An arginine sits in a loop of bacterial thioredoxin, just past a helical lysine and phenylalanine, and offers a positive charge to any binder that approaches. This thioredoxin is the target, and the binder is a nanobody (VHH). All structures and effects described here come from computation, and none from experiment.

Target sequence: MRLLMIAAMLLLTTTAMAEIPSATDAVISQALTSGKPTVIDLGARTCIPCKKMAPILEGLSREYRSKASVLFIDVHEDKAAASKFRVQMIPTQIFFNGQGKEVKRHVGFMDRTDIVKELKAAGLK

Starting nanobody: QLQLVESGGGLVQAGGSMRLSCAASRNLDFWIVGWHRQAPGKQRELVAKILNDGTRYADSVKGRFTISRDNTKNTVYLQMNSLKVEDTAVYYCAAHEVTEDPDYWGQGTQVTVSS

Structure prediction before any mutation:
Amino acid sequence: MRLLMIAAMLLLTTTAMAEIPSATDAVISQALTSGKPTVIDLGARTCIPCKKMAPILEGLSREYRSKASVLFIDVHEDKAAASKFRVQMIPTQIFFNGQGKEVKRHVGFMDRTDIVKELKAAGLK
Amino acid sequence: QLQLVESGGGLVQAGGSMRLSCAASRNLDFWIVGWHRQAPGKQRELVAKILNDGTRYADSVKGRFTISRDNTKNTVYLQMNSLKVEDTAVYYCAAHEVTEDPDYWGQGTQVTVSS
């Protein structure tokens, strides 16, 4: 008599990280000295265009993790960031080349295709 | 404007150590500061760079050289250990803000490593 094999389906719970965490100064400093292009989105968790950006940034961060830095700064968590990066309106995307130098900035919502275009212009290969 | 003054170069025996200093005329908070070198007959190359606590090194100097900063003195250092004859060059300090132009350069300091 053979035991009935009950196949227990292990439910894979995906942790829903719809947003990347706000970058610390250490993360920013490492990105800008890494030799890779970087995009930093300065925004907030609650603004409507910022919410639309969040899944785009998370997806790009995963896709390009070895070739570019895709960062988010919450200006409410990091109250010095807007002054440090000279940002007056959110969201703002700032693009840095592999030397850590700003080469472009954009105010407002920015879709995936345009972010990738600017990362390529900053040195993404 | 930013002025950069290098010091600490000179003659050293192979295997020895030397520390270069780059004194800035203003605070370097949130500036990228780098050491570059140019050997005779060669192109200038990046040796090391620093932004706050972020660093990057050329492969040829990893594990031998350390870049650091003292914010209270507006000074960036290059500690060079286990020096080789191939490290003989003029060493330049350079800096730029991450959000603005232009690049600023010092006058250079000679490092000579004798066998």

Residues are numbered sequentially along each chain, without an antibody numbering scheme. The target's arginine is R86, and in the starting model it forms salt bridges with E97 and E100 of the nanobody's CDR3. In the same loop, V98 rests against target L32 and F96, while H96, D101 and D103 gather around target K101. From CDR1, F30 meets target K84 and F85, and CDR2 lies along the target helix that carries S29 and T33. Each candidate is made from the working design, the best one so far, and is compared with it.

The first candidate carries L51Y in CDR2 and is strongly disfavored by the calculation. The original leucine lies against target S29 and L32, with a backbone hydrogen bond to S29. With tyrosine, the nanobody cannot be placed reliably, so there are no new contacts to interpret. A plausible inference is that the long aromatic side chain does not fit where leucine meets the helix. L51 stays.

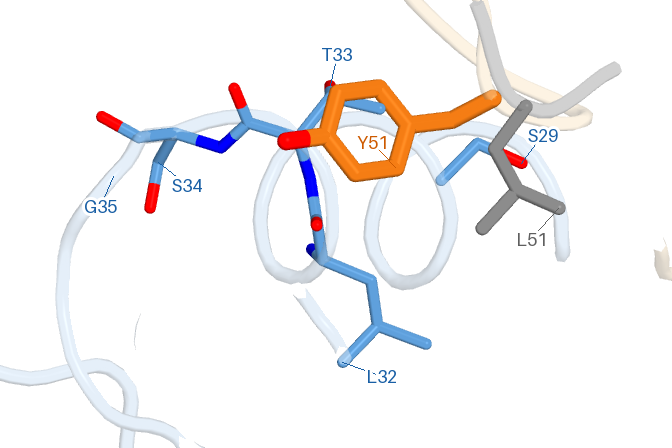
L51Y laid onto the earlier design's pose, with the old side chain in gray, the new one in orange, and target S29, L32, T33, S34 and G35 in blue. The close-ups each come from a single predicted structure, whose polar contacts are dashed; the text goes by what most predictions agree on, which may be fewer bonds.

G54A, also in CDR2, is predicted to improve binding. Glycine only grazes target S29, Q30 and T33, whereas alanine settles against all three, and the binder's N52 gains a hydrogen bond to S29. The added methyl group probably fills a small gap beside the helix, and it may also steady the loop, since alanine allows fewer backbone conformations than glycine. A54 enters the working design.

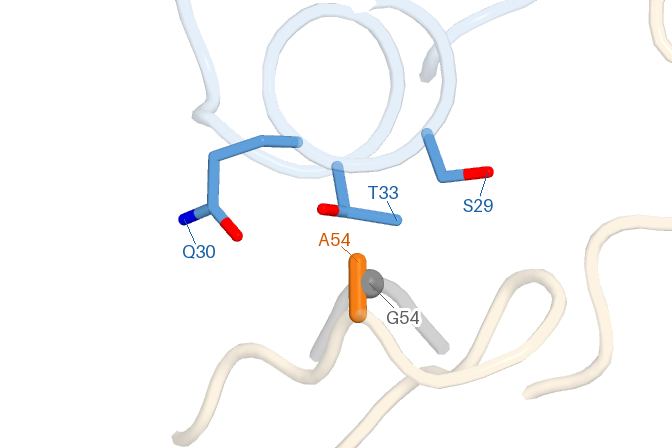
G54A beside target S29, Q30 and T33.

Combining W31Y, N52G and R56G gives a candidate that underperforms badly in silico. Beforehand, W31 in CDR1 has no lasting contact with the target, while in CDR2, N52 hydrogen-bonds to target S29 and R56 to the backbone of target S34. Afterward, the modelled complex is too uncertain to read. Two glycines remove hydrogen-bonding side chains and could loosen CDR2, but the three mutations cannot be judged separately. None is kept.

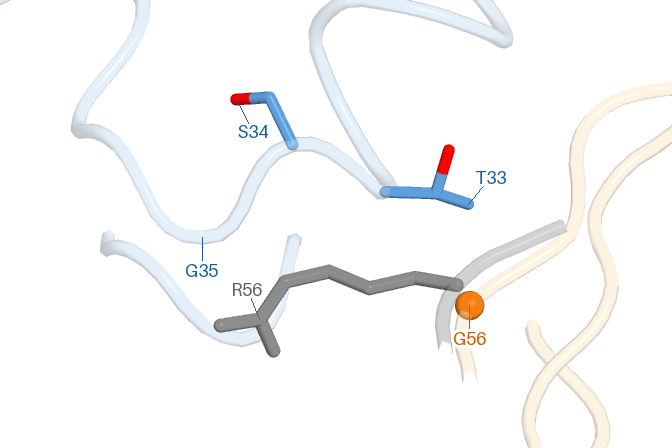
R56G near target T33, S34 and G35.

The CDR3 mutation P102Y is favored by the calculation. Neither proline nor tyrosine holds a steady contact with the target, so local contacts do not explain the gain. Elsewhere, binder F30 reaches target D25, binder R56 leaves target S34 to hydrogen-bond with the side chain and backbone of target Q30, and binder A54 loses touch with target T33. Replacing a rigid proline may let the nanobody seat itself a little differently. Y102 is carried forward.

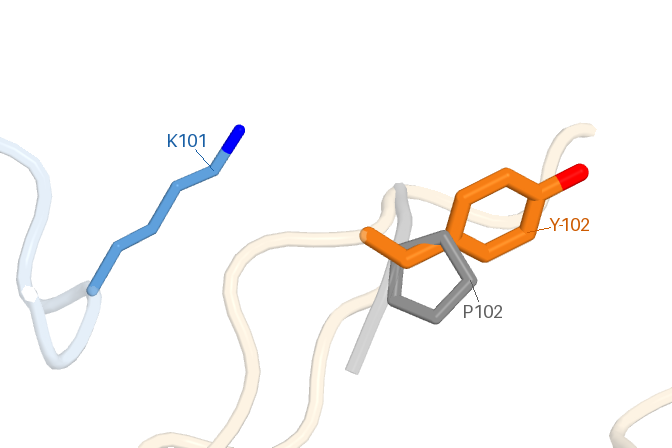
P102Y with target K101.

With E100R in CDR3, predicted binding is essentially unchanged. The glutamate's salt bridge to target R86 gives way to an arginine lying against R86, despite their like charges. Meanwhile, binder T99 gains a hydrogen bond to R86 and binder D101 a salt bridge to target K101, though binder F30 loses contact with target F85. These gains and losses may cancel, which suggests that the salt bridge from binder E100 is dispensable. The working design keeps E100.

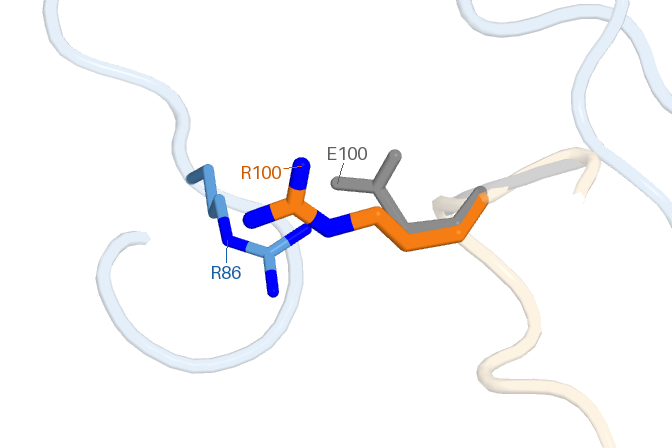
E100R next to target R86.

A candidate with N52G, D53E and H96F is predicted to bind more weakly. In CDR2, G52 loses the hydrogen bond to target S29, and position 53 has no stable contact as either acid. In CDR3, histidine hydrogen-bonds to the backbone of target Q99 and G100, whereas phenylalanine merely leans on G100 and K101. Lost hydrogen bonds in either loop could be responsible, and this candidate alone cannot distinguish them. All three mutations are dropped.

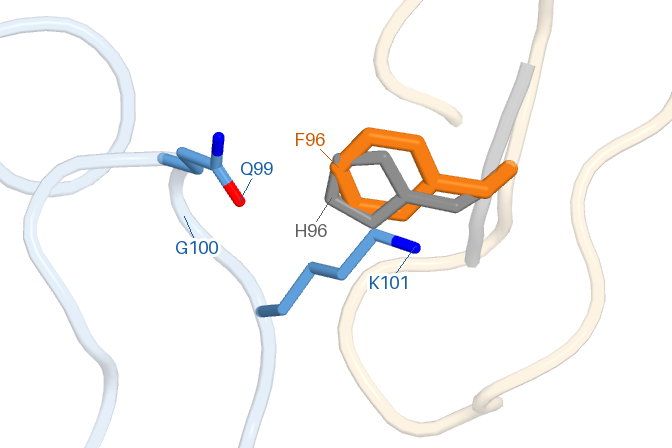
H96F, one of three mutations in this candidate, with target Q99, G100 and K101.

Taken alone, H96F is predicted to impair binding. The hydrogen bonds to the target's Q99 and G100 backbone disappear again. As in the previous candidate, binder R56 also returns from target Q30 to S34, and binder F30 leaves target D25. This mutation is therefore enough to cause a loss. The likely reason is that phenylalanine keeps a flat ring but lacks the nitrogens through which histidine engages an exposed backbone. H96 remains.

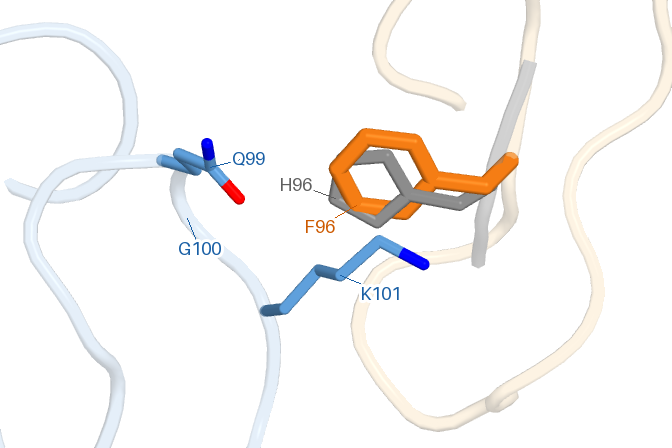
H96F as a single mutation beside target Q99, G100 and K101.

The next candidate joins N52D, E97Y and T99I, and the calculation disfavors it. Binder D52 preserves the hydrogen bond to target S29, and binder I99 extends threonine's contact with target F85 to R86 and F96. Binder Y97, however, gives up the salt bridge to R86 and only brushes that arginine and K84. The missing charge pair is a reasonable suspect, although no candidate isolates it. The working design is unchanged.

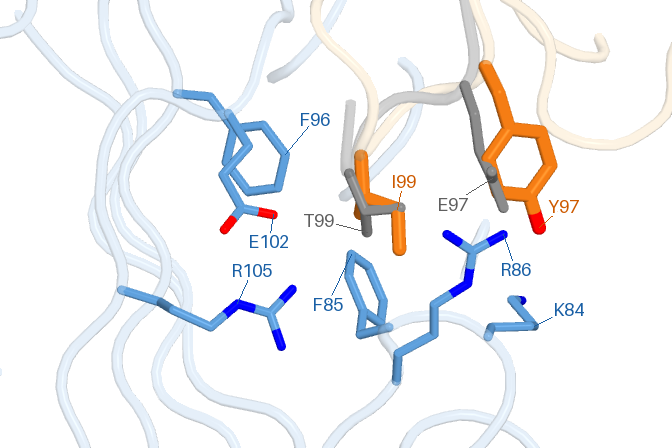
T99I and E97Y among target K84, F85, R86 and F96.

Together, D29T, F30M and A54V outperform the working design in silico. In CDR1, T29 abandons a salt bridge to target K84, and M30 keeps phenylalanine's contacts with target K84 and F85 while losing D25 and I28. In CDR2, V54 meets target S29 and Q30 as alanine does, and K49 gains a hydrogen bond to the backbone of target T33. Valine may cover the helix more fully, or flexible methionine may fit more easily, but the credit belongs to the set. All three are adopted.

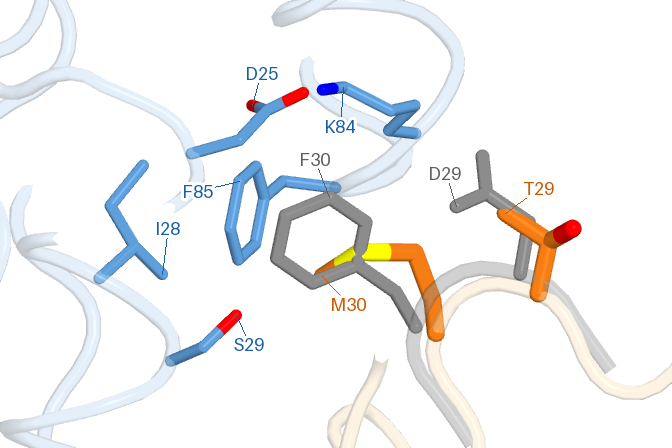
F30M and D29T with target D25, I28, S29, K84 and F85.

T99M in CDR3 makes no appreciable difference to the calculation. Threonine touches target F85, and the longer methionine reaches K84 and R86 as well. The wider contact may be offset by the cost of holding a flexible side chain still, so touching more residues need not help. T99 is retained.

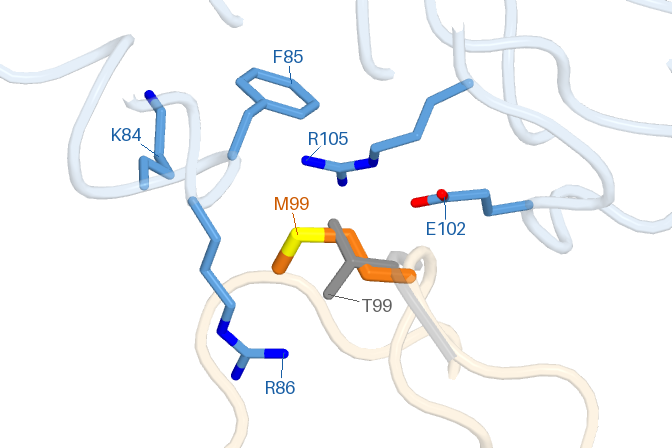
T99M alongside target K84, F85 and R86.

At the same position, T99Q underperforms in silico. Glutamine keeps the contact with target F85 and adds hydrogen bonds to target R86 and the K84 backbone, so the contacts do not account for the loss. One possibility is that its amide pays more to shed water than the new bonds return, a cost that the similarly sized methionine largely avoids. The mutation is set aside.

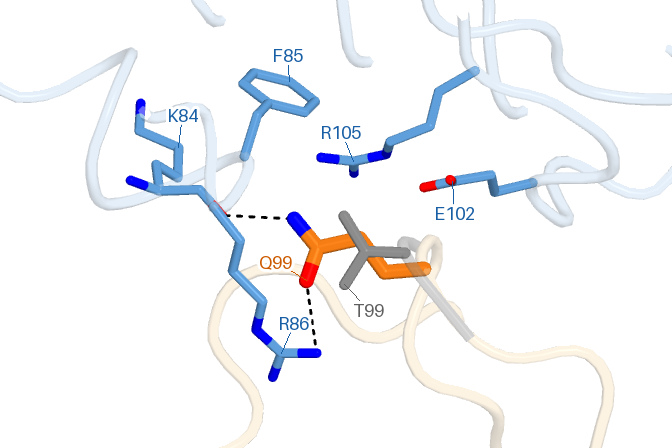
T99Q alongside target K84, F85 and R86.

H96F, now made in the design that carries T29, M30 and V54, is disfavored by the calculation. Once more, hydrogen bonds to the backbone of target Q99 and G100 give way to simple contact with G100 and K101. This time no other contacts shift, which strengthens the inference that histidine's own hydrogen bonds matter. The histidine stays.

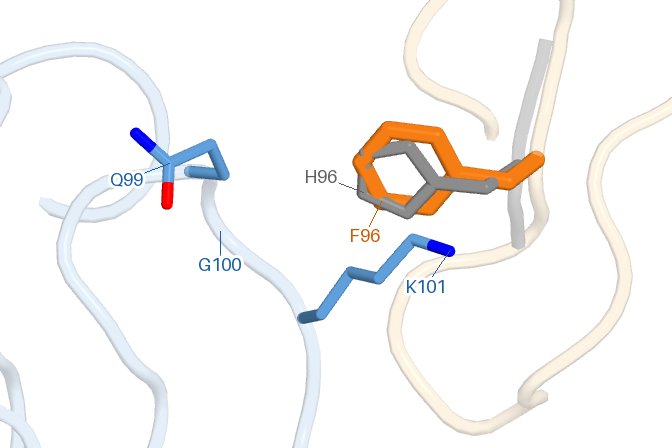
H96F at the target loop of Q99, G100 and K101.

The combination of V54G, H96F and D103E is predicted to bind more weakly. Binder G54 scarcely reaches the helix that valine covers, binder F96 lacks histidine's hydrogen bonds, and binder E103 fails to keep aspartate's salt bridge to target K101. Even a swap that preserves charge can thus accompany a broken pair. CDR2 also rearranges, gaining some hydrogen bonds and losing others. Because H96F is unfavorable by itself, the cost of the other two mutations is unclear, and none is adopted.

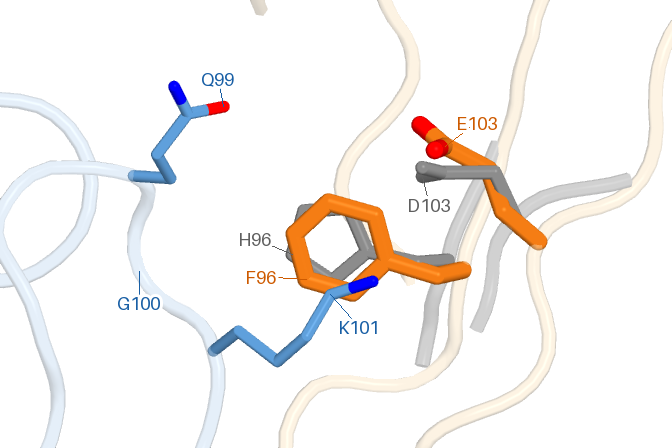
H96F and D103E with target Q99, G100 and K101.

T99L in CDR3 leaves predicted binding about the same. Threonine rests against target F85, and leucine keeps that contact while also reaching target R86 and F96. Like methionine, this larger nonpolar side chain appears to be accommodated without benefit. The working design keeps T99.

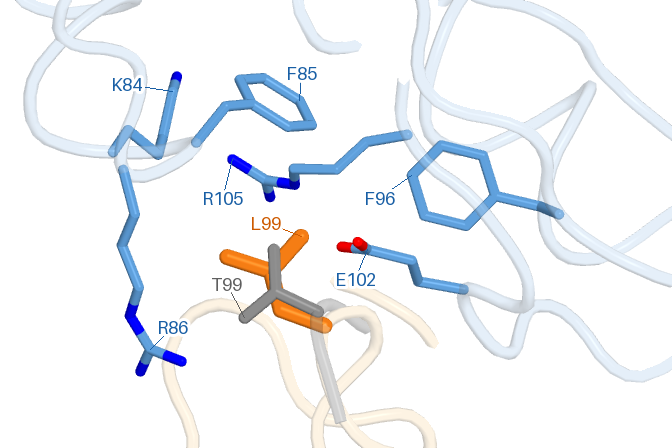
T99L alongside target K84, F85, R86 and F96.

In CDR2, V54E is predicted to impair binding. Glutamate lies against target S29 and Q30 just as valine does, but it brings a charge and gains no salt bridge. Considered with glycine, alanine and valine, it suggests that this spot prefers a compact nonpolar group, even though the target residues facing it are polar. V54 is kept.

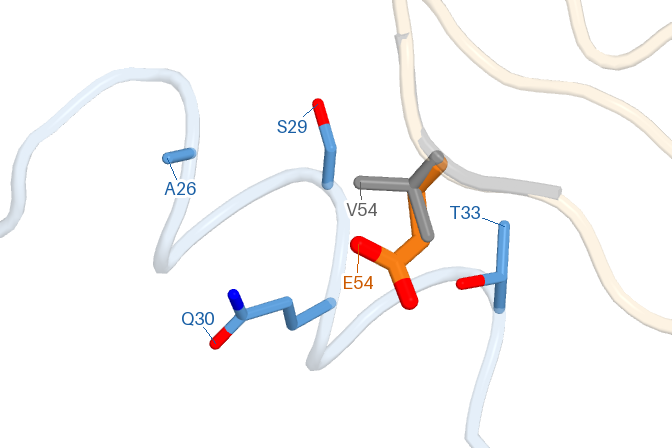
V54E facing target A26, S29, Q30 and T33.

The candidate with V98W in CDR3 is predicted to bind far more weakly. Valine nestles against target L32 and F96, and its backbone hydrogen-bonds to that of target E102. Tryptophan preserves this bond and the L32 contact but trades target F96 for I28 and F85, while binder H96 loses its hydrogen bond to target G100. The large ring probably cannot occupy valine's niche and disturbs the neighboring part of the loop. V98 remains.

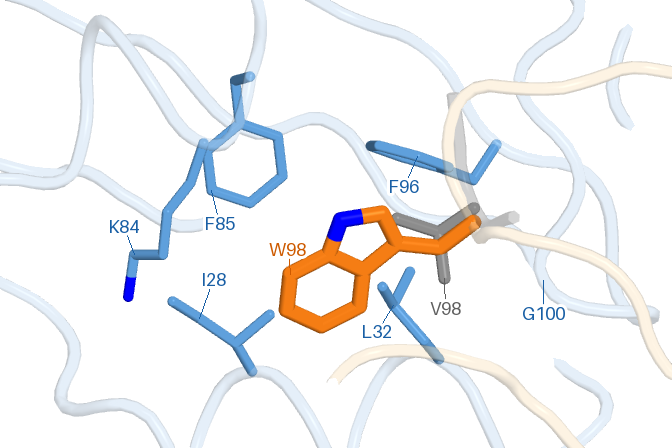
V98W among target I28, L32, F85, F96 and G100.

V98T, at the same site, underperforms by a wide margin in silico. Threonine has nearly valine's shape, with a hydroxyl in place of one methyl group. It keeps target L32 and the backbone bond to target E102, yet contact with target F96 is lost, as is the bond from binder H96 to target G100. The two replacements together imply that this niche needs both modest size and a fully nonpolar surface. Valine again stays.

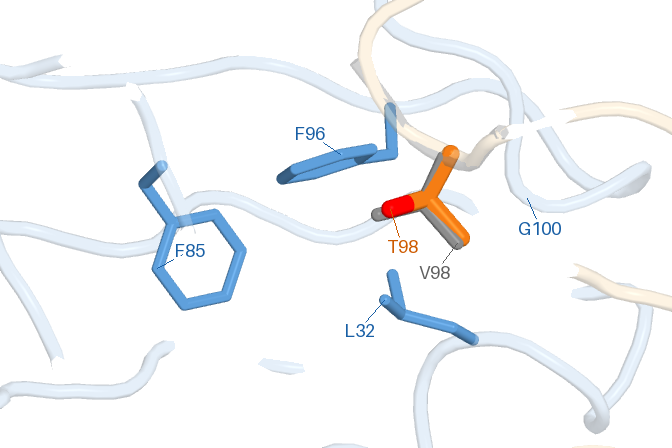
V98T among target L32, F85, F96 and G100.

One residue along, T99Y is strongly disfavored by the calculation. Where threonine touches only target F85, tyrosine spreads across K84, F85 and R86 and hydrogen-bonds to the K84 backbone. These contacts alone do not explain the drop. Tyrosine and glutamine both bring a polar group to that backbone and both fare worse than methionine or leucine, so a long polar side chain may strain the loop, especially when it is bulky and rigid. T99 is not replaced.

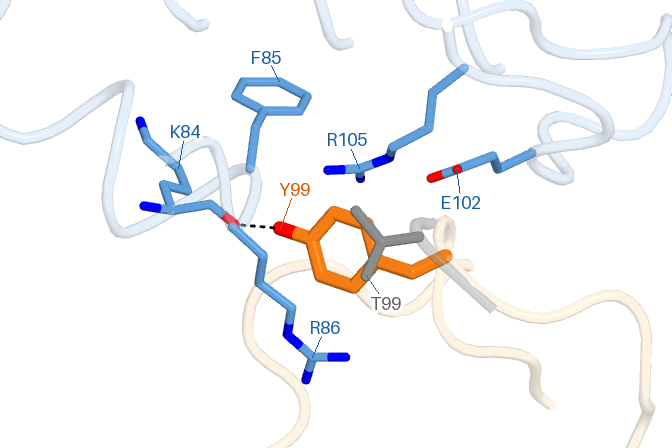
T99Y alongside target K84, F85 and R86.

In CDR1, M30Q is predicted to impair binding. Methionine rests against target K84 and F85, whereas glutamine only skims K84. The two side chains are similar in length, and phenylalanine also reaches both residues, so this patch probably calls for a nonpolar partner for the target's aromatic ring and the hydrocarbon stem of its lysine. M30 stays.

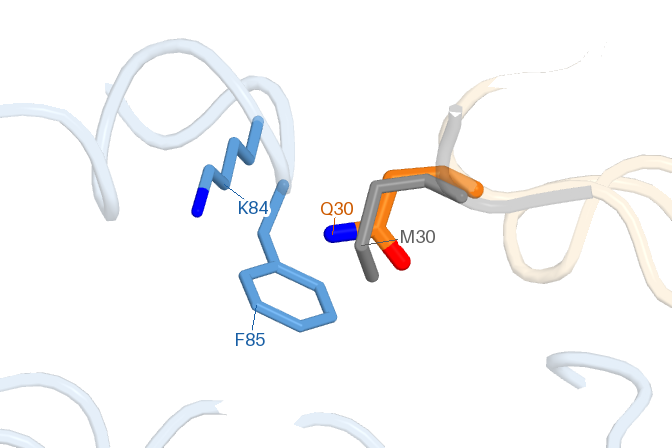
M30Q beside target K84 and F85.

The best design overall carries D29T, F30M, G54V (by way of alanine) and P102Y. It is predicted to bind far more tightly than the starting nanobody, and its interface is modelled with confidence.

Final nanobody: QLQLVESGGGLVQAGGSMRLSCAASRNLTMWIVGWHRQAPGKQRELVAKILNDVTRYADSVKGRFTISRDNTKNTVYLQMNSLKVEDTAVYYCAAHEVTEDYDYWGQGTQVTVSS

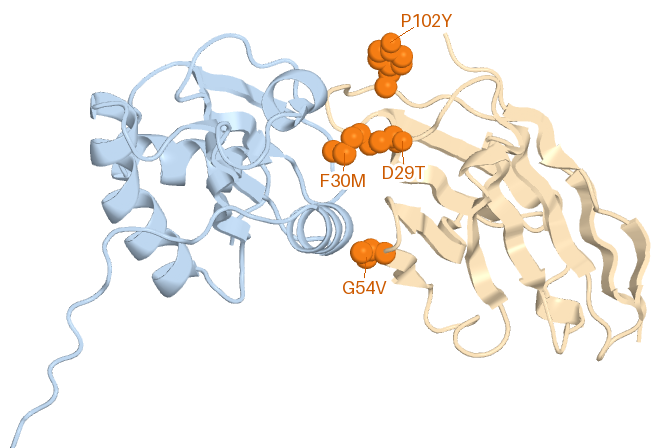
The final complex, with the target in pale blue, the nanobody in pale orange and the side chains that differ from the start as orange spheres.

Against this target, the predictions favor a binder whose CDR3 places a small nonpolar valine at 98 against target L32 and F96, and a histidine at 96 to hydrogen-bond with the backbone of target Q99 and G100. Binder E97 and D103 pair with target R86 and K101 and seem worth keeping, though that evidence comes only from combined mutations, while position 100 tolerates charge reversal. In CDR2, the calculation prefers leucine at 51 and a compact nonpolar residue at 54. In CDR1, it prefers a nonpolar residue at 30 for target K84 and F85. Tyrosine at binder position 102 is favored without a steady contact, and position 99 accepts threonine, methionine or leucine. The predictions argue against bulky rings at binder positions 51, 98 and 99, added polarity at 30 and 98, glutamate at 54, glutamine at 99, and phenylalanine at 96.